Designing a minibinder against a bacterial SAM-dependent chlorinase/fluorinase

The target was a bacterial protein of the SAM-dependent chlorinase/fluorinase family, possibly a single domain of it. Its site consisted mostly of helices and loops, with nonpolar and aromatic side chains lying among charged ones.

Target sequence: MKKTIIITLTTDFATDLYAGQMKGVILSINPEARIIDLTHKIKNYNVLEGAFFISQVCPTFPSRTIHLVVVDPGVGSDRRAVIICTEKYYYIGPDNGIFHFIIEKEKIRQVAQITTESFSNSSFTFQGRDIFAPVAAYLSLGRRMEEFGQLIDKKLLEKLTVPEECILYIDEFGNIITSIKKEFSLGERLTVRYGRKKVEATFARTFSQVKEGDYVVLKGSSGYLEVDRNKASAAAALGARVGEKIHICKASS

Starting binder, 63 residues: SKADDKAFRFIHARFFRVFFNQKNPKKAIKDLKKIIKELKKIDHPQAPFLISMSENLLKKYES

Modelled complex:
């Protein structure tokens, strides 16, 4: 009995062109693959954003899902290309810190470094189409990860330096997801500090519990604190960037 | 066609076997030349890309 294997696709591509080419290659190798786009809007200069995103979305998929992640800052290719086999999933992509939270949260069984040295000119430009997509497709057909490169120690996987109390993610509405897990009481007045900026916020369940334009701090489903604004962008108002420090404390009267 | 789709899948698998198991340069050259010839005989939207990849890899072995 054939199993339908899901291949998810997460990229930093500015257009649909390269993602479309990757899908075309996958389906040319495995016409029965089920390809699911997670996002193509990861900014390539901020790997931390992508690392957080996949850590929140990828675990919601069925076991044996192949997570294809091509978030690769626009400079160079000195980093490894890897296949990571965890207890539930395969992850395929550049070893540039994108798997930072996966390494922390999932039990890794095996890691392979994908052989890429033979593509000097075109490989650096189109590794998504030429290497990562075919490898994902062959894995979905039951090929073994050892066929695509040498097994390596999982300790070699690249990690990010994540500042204590920092911005992990900014969503399309300008809401700021932080790494902060502090506990506060509903209705409590808080101070949010970002660089030289200082704003007051209310700790609430939803942003609708404050006036339009006001800041709210709420606890997301992952346990991290979020800084939102009712009907406005918190990130735009603060000039927030992923990876920068942010502090939340009880307000001083 | 379905025949060209099937042919492409077999050719692609052979290319990737050469790419990932590059232990015998003379055999790789022979296989790549045959792969290129076979790709030129089919009508498949991915064939031009795989021909380019095969030609680049062949140049590596021949230089």
């Amino acid at each position: 009995m054939k199993k339908t294997i899901i291949i998810t696709l997460t990229t930093d591509f500015a257009t649909d062109l390269y993602a479309g080419q990757m899908k075309g290659v996958i389906l040319s190798i495995n016409p029965e693959a089920r390809i699911i786009d997670l996002t193509h809007k990861i900014k390539n200069y901020n790997v931390l954003e992508g690392a957080f995103f996949i850590s929140q979305v990828c675990p919601t998929f069925p076991s044996r899902t192949i997570h294809l992640v091509v978030v690769d800052p626009g400079v160079g290719s000195d980093r490894r290309a890897v296949i990571i086999c965890t207890e539930k999933y395969y992850y395929i992509g550049p070893d540039n810190g994108i798997f930072h939270f996966i390494i922390e949260k999932e039990k890794i069984r095996q890691v392979a470094q994908i052989t890429t040295e033979s593509f000097s000119n075109s490989s650096f430009t189109f590794q998504g189409r030429d290497i990562f997509a075919p490898v994902a497709a062959y894995l979905s057909l039951g090929r073994r990860m050892e066929e695509f490169g040498q097994l390596i120690d999982k300790k070699l996987l690249e990690k990010l330096t994540v500042p204590e109390e920092c911005i992990l993610y900014i969503d399309e509405f300008g809401n700021i997801i932080t790494s902060i897990k502090k506990e506060f009481s509903l209705g409590e007045r808080l101070t949010v500090r970002y660089g030289r900026k200082k704003v007051e916020a209310t700790f609430a369940r939803t942003f609708s519990q404050v006036k339009e334009g006001d800041y709210v701090v709420l606890k997301g489903s992952s346990g991290y604190l979020e800084v939102d604004r009712n009907k406005a962008s918190a990130a735009a108002a603060l000039g927030a960037r992923v990876g920068e420090k942010i502090h939340i404390c009880k307000a001083s009267s | 066609s379905k025949a060209d789709d099937k042919a492409f899948r077999f050719i692609h698998a052979r290319f990737f076997r050469v790419f990932f198991n590059q232990k015998n340069p003379k055999k790789a050259i022979k296989d790549l030349k045959k792969i290129i010839k076979e790709l030129k005989k089919i009508d498949h939207p991915q064939a031009p890309f795989l021909i380019s990849m095969s030609e680049n890899l062949l140049k590596k072995y021949e230089s």

All structures and effects described here came from computational prediction, and none was measured.

The starting binder, which served as the first lead, met the target through helices 1 and 3. Helix 1 lay against target residues including S28, I29, P134 and Y138, while helix 3 reached the target's F119, R129 and D130. Every mutation was made in the binder.

Design 1, F8L/R9W/K60Q, was predicted to be a worse binder. In the current lead, binder F8 rested on target S28, binder R9 on target S28, I29 and P31, and binder K60 on target S118. The variant could not be placed reliably on the target, and the loss could not be assigned to any one mutation.

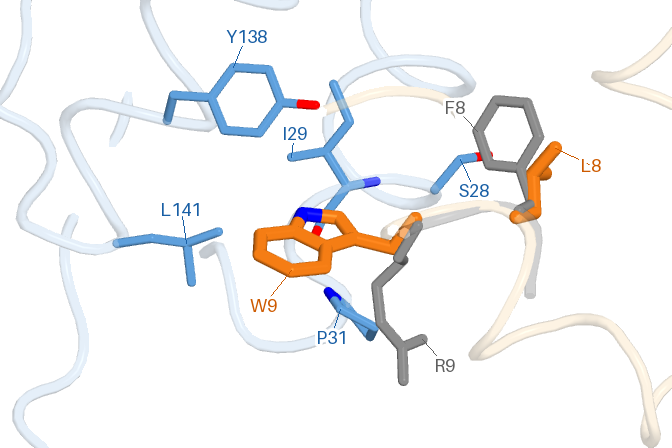
R9W and F8L laid onto the earlier pose near target S28, I29 and P31, with old side chains gray, new ones orange and target residues blue. Here and below, any dashes link polar atoms that lie close in one sampled model; a bond that most other predictions lack is treated as absent in the text.

For design 2, F16Y/Q46E/L57Y, the computed outcome was a loss in binding. Binder F16 had packed against target P134 and Y138, binder Q46 had met target V25, and binder L57 had only grazed target S118. No dependable pose emerged. A hydroxyl or a charge may have been unwelcome beside those largely nonpolar partners.

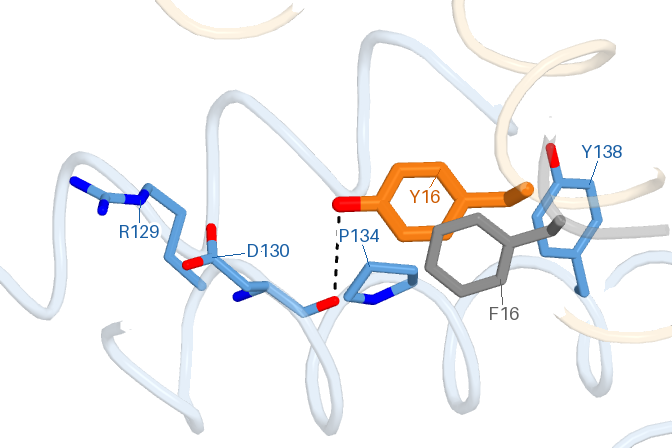
F16Y with target R129, D130, P134 and Y138.

Against the current lead, design 3, F8S, likely lost on predicted binding. The binder's phenyl ring had covered target S28, and with serine the complex became uncertain. This single change suggested that the ring's bulk or nonpolar surface mattered.

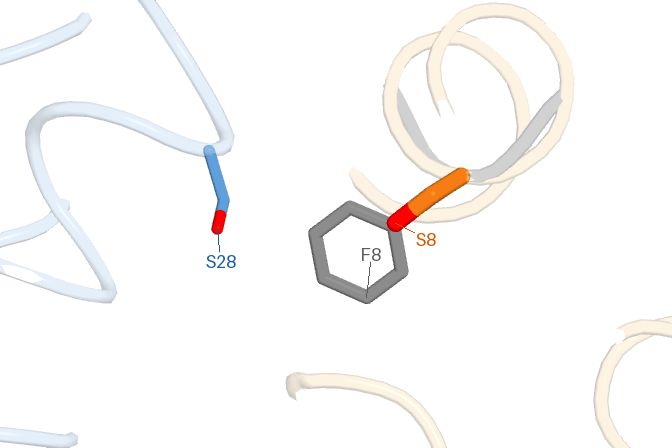
F8S superimposed on the earlier pose beside target S28.

Design 4, H44L/M53I/N56H, was modelled as a weaker binder. Binder M53 had lain against target F119 and D130, whereas binder H44 only brushed target S28 and binder N56 had no consistent partner. Isoleucine, which branches close to the backbone, may have fitted poorly, but there was no trustworthy pose to support that idea.

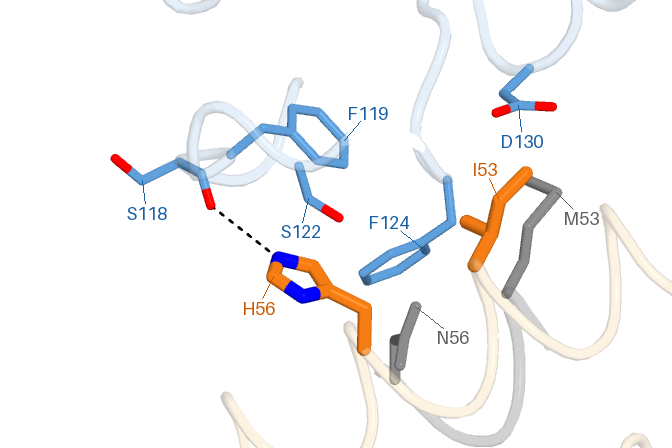
M53I and N56H near target S118, F119 and D130.

The expected result of design 5, H12N/N56F/K60R, was a loss relative to the current lead. Binder H12 had nestled against target I29, P134 and Y138 and hydrogen bonded to that tyrosine. The smaller asparagine might not have done both jobs, although the variant's placement was unresolved and either helix 3 mutation could have contributed.

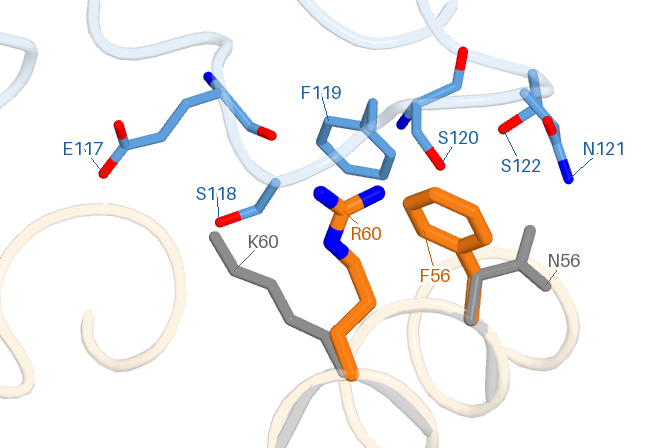
K60R and N56F overlaid on the earlier pose along target residues E117 to S122.

Design 6, A13D, likely trailed the current lead in predicted binding. The backbone of binder A13 had hydrogen bonded to target Y138, and the variant found no convincing pose. Aspartate favors helices less than alanine does and is costly to shield from water, so either property could have been responsible.

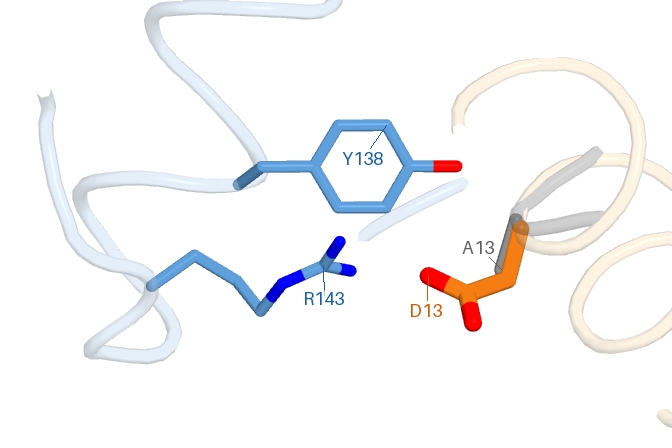
A13D laid onto the earlier pose near target Y138 and R143.

Design 7, Q22S, gave a poorer binder in the prediction. From the loop after helix 1, binder Q22 had hydrogen bonded to target S118. Serine was perhaps too short to span that gap, though the new geometry remained uncertain. The starting sequence was still the current lead.

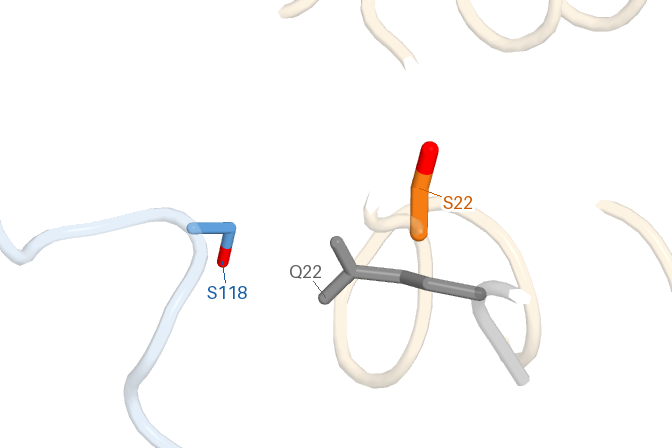
Q22S beside target S118.

For design 8, F19Y, the predicted outcome was a gain in binding. Binder F19 had sat among target T115, S118, F119 and I131. The tyrosine stayed against target F119 and I131, met T116 and E117, and hydrogen bonded to the target backbone at T115 and E117. Loops often leave backbone groups available, and the added hydroxyl apparently used them while the ring kept its nonpolar neighbors. This design became the current lead.

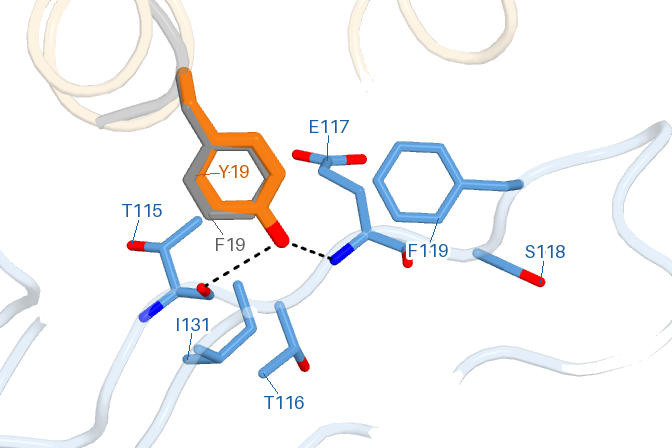
F19Y among target T115, T116, E117, F119 and I131.

Against that lead, design 9, N21K/Y61R, likely won on computed binding, and by a wide margin. Neither old residue had held a steady contact. Binder K21 now lay against target E147, binder R61 formed a salt bridge with target E117, and binder L57 and K60 gained packing against target F119. Positive side chains plausibly suited the two glutamates, though their separate contributions were unknown. Both were carried forward.

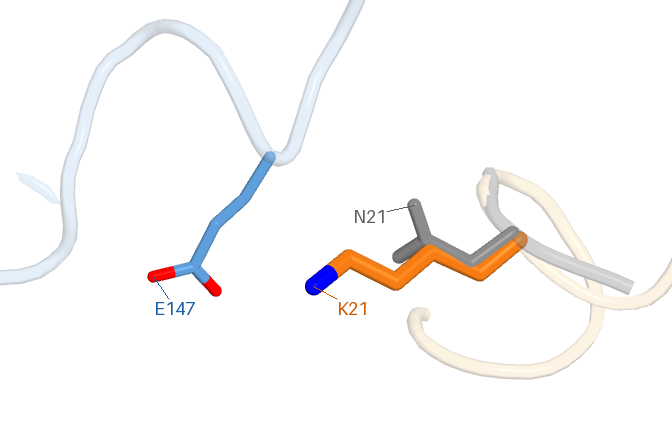
N21K beside target E147.

Design 10, Y19T/H44E/F49M, was predicted to be a far worse binder. It removed the binder's Y19 ring, with its hydrogen bond to the backbone of target E117, and the binder's F49 ring, which had leaned on target R129. No reliable complex resulted. The lost rings seemed likelier causes than the change at binder H44, which had scarcely reached the target.

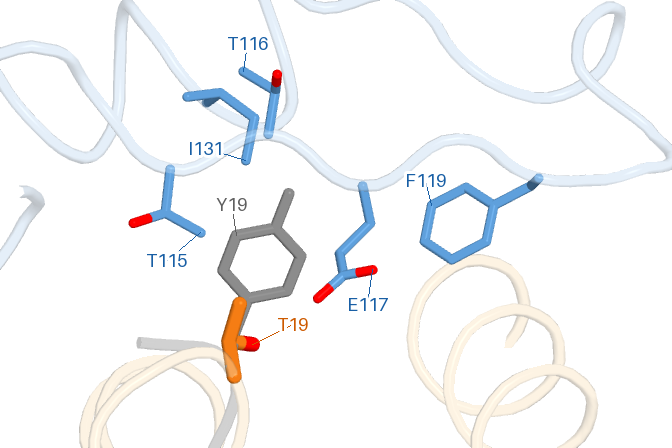
Y19T superimposed on the earlier pose near target T116, E117 and I131.

The modelled outcome for design 11, H12Y/Y19M/H44D, was a large loss in binding. Methionine could not supply the hydroxyl of binder Y19, and tyrosine may have been too large where binder H12 had fitted against target I29, P134 and Y138. With the pose unsettled, both explanations remained inferences.

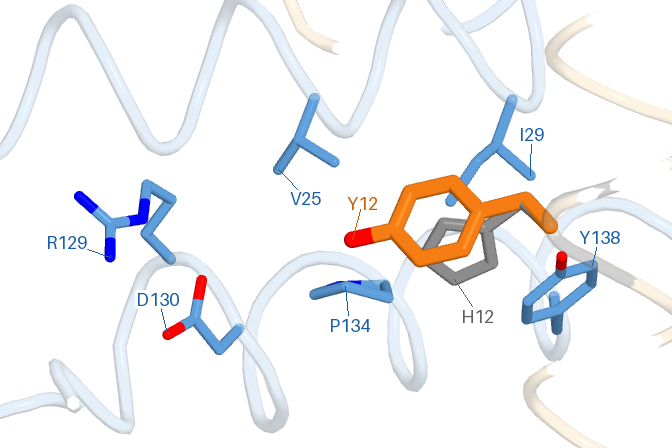
H12Y overlaid on the earlier pose near target I29, P134 and Y138.

Design 12, F15Y/R17D/F49W, likely beat the current lead on predicted binding. Binder R17 had no steady contact in that lead and had originally sat near the like charge of target R143, with which aspartate now formed a salt bridge. Binder W49 kept the contact with target R129, reached target V25 and hydrogen bonded to target D130, as a larger ring bearing an NH can. Binder Y15, like the phenylalanine before it, had no regular partner.

Elsewhere, binder A13 and F16 gained packing against target Y138 and V135 respectively, binder Q46 left target V25, and binder K21 came near the positive target R143. The new salt bridge and indole contacts plausibly outweighed any costs, and all three mutations were kept.

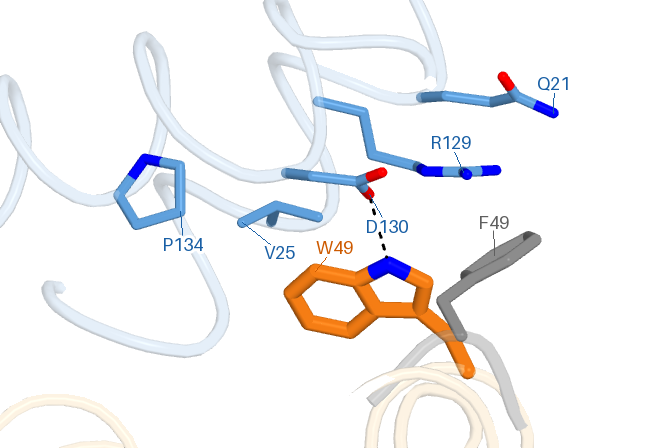
F49W with target V25, R129 and D130.

Design 13, R9K/F16I/N56V, was computed to be a much weaker binder. Binder F16 had spanned target P134, V135, Y138 and F148, of which isoleucine retained only Y138. Binder K9 merely skimmed the surface that arginine had covered. Binder V56 still met target F119, and binder M53 now did too, but binder K60 lost that contact and a salt bridge to target E117. Thinner packing along helix 1 probably explained part of the drop.

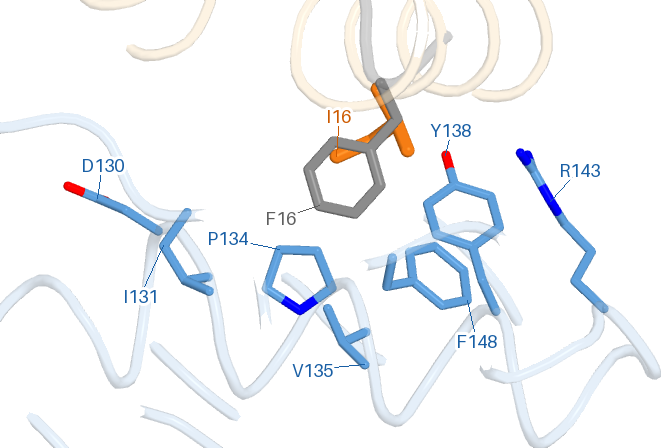
F16I among target P134, V135, Y138 and F148.

For design 14, H12V/A13M/W49M, the prediction was a large loss against the current lead. The side chains of binder H12 and W49 had hydrogen bonded to target Y138 and D130 respectively, and neither replacement offered an equivalent group. Methionine may also have crowded target Y138 where binder A13 had fitted, but the variant had no credible pose to inspect.

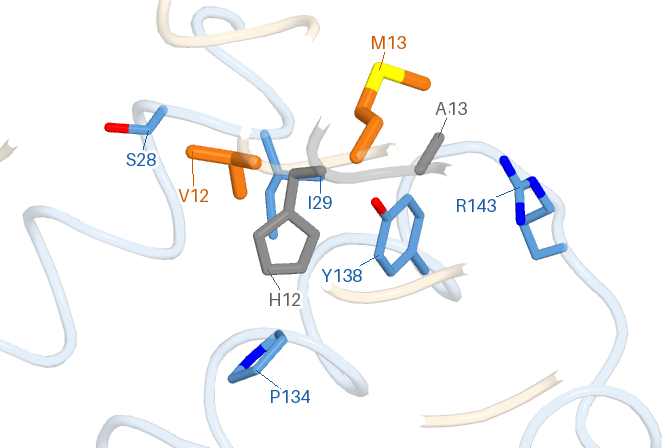
H12V and A13M near target I29, P134, Y138 and R143.

Against the current lead, design 15, A47K/M53L/N56L, likely won on modelled binding. The contacts did not explain why: binder position 53 still met target D130, position 56 still met target F119, and position 47 still had no stable partner. Leucine favors helices and may have suited the target's phenyl ring better than asparagine did. All three mutations passed into the current lead.

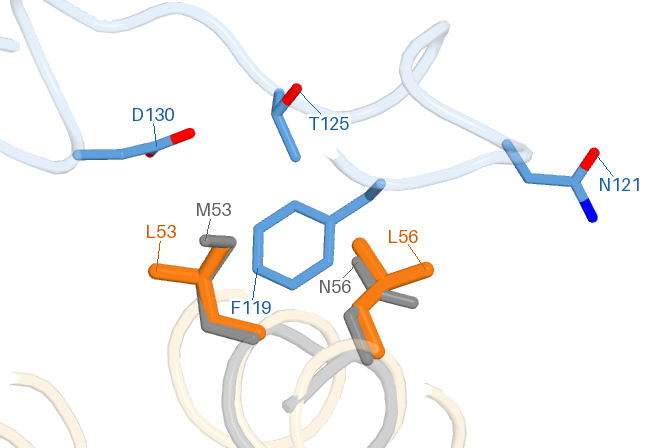
N56L and M53L with target F119, N121, T125 and D130.

Design 16, Y19F/K21L/L56M, was predicted to bind less well. Binder F19 kept its packing but lost the hydrogen bond to the backbone of target E117, and binder L21 touched target E147 without the salt bridge that lysine had made. Binder M56 stayed on target F119. Binder F20 gained target V135, while binder H12, A13 and K60 lost some packing. The missing polar interactions were a reasonable explanation, consistent with design 8.

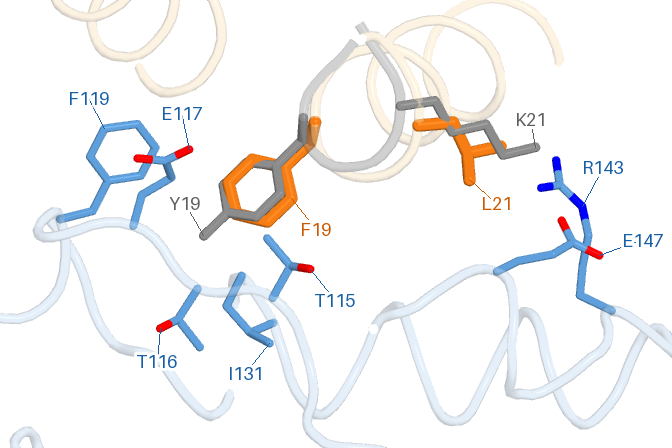
Y19F and K21L near target E117, I131, R143 and E147.

The best design overall was design 15, which carried F15Y/R17D/F19Y/N21K/A47K/F49W/M53L/N56L/Y61R. Its interface was modelled with confidence, and it was predicted to bind far better than the start.

Final sequence: SKADDKAFRFIHARYFDVYFKQKNPKKAIKDLKKIIKELKKIDHPQKPWLISLSELLLKKRES

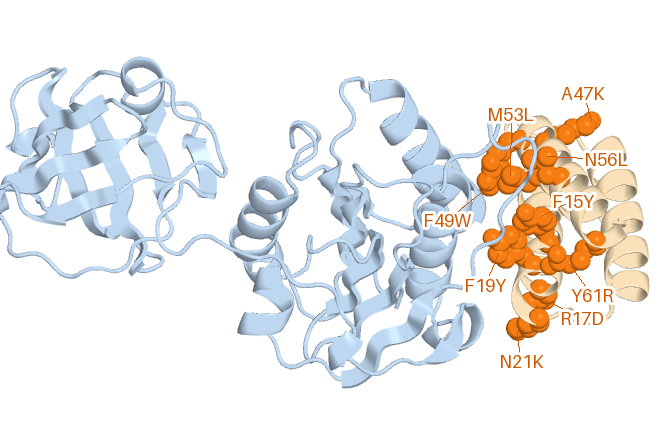
The final complex, with the target pale blue, the binder pale orange and side chains that differ from the start as orange spheres.

On binder helix 1, the predictions favored a face rich in rings: F8 on target S28, H12 and F16 around target P134 and Y138, and F20 on target I114 and F148, accompanied by the binder's long R9 and small A13. Tyrosine at binder position 19, bonding to the target's loop backbone, was the only gain traced to a single mutation. On helix 3, they favored tryptophan at 49 and leucine at 53 beside target D130, and leucines at 56 and 57 against target F119.

The predictions also favored complementary charges, with binder D17 facing target R143, binder K21 facing target E147, and binder K60 and R61 facing target E117. The clearest things to avoid in the binder were serine at 8 or 22 and aspartate at 13. Replacing binder H12 or F16, removing the tyrosine at 19, or putting methionine at 49 also accompanied weaker predicted binding, though always alongside other mutations.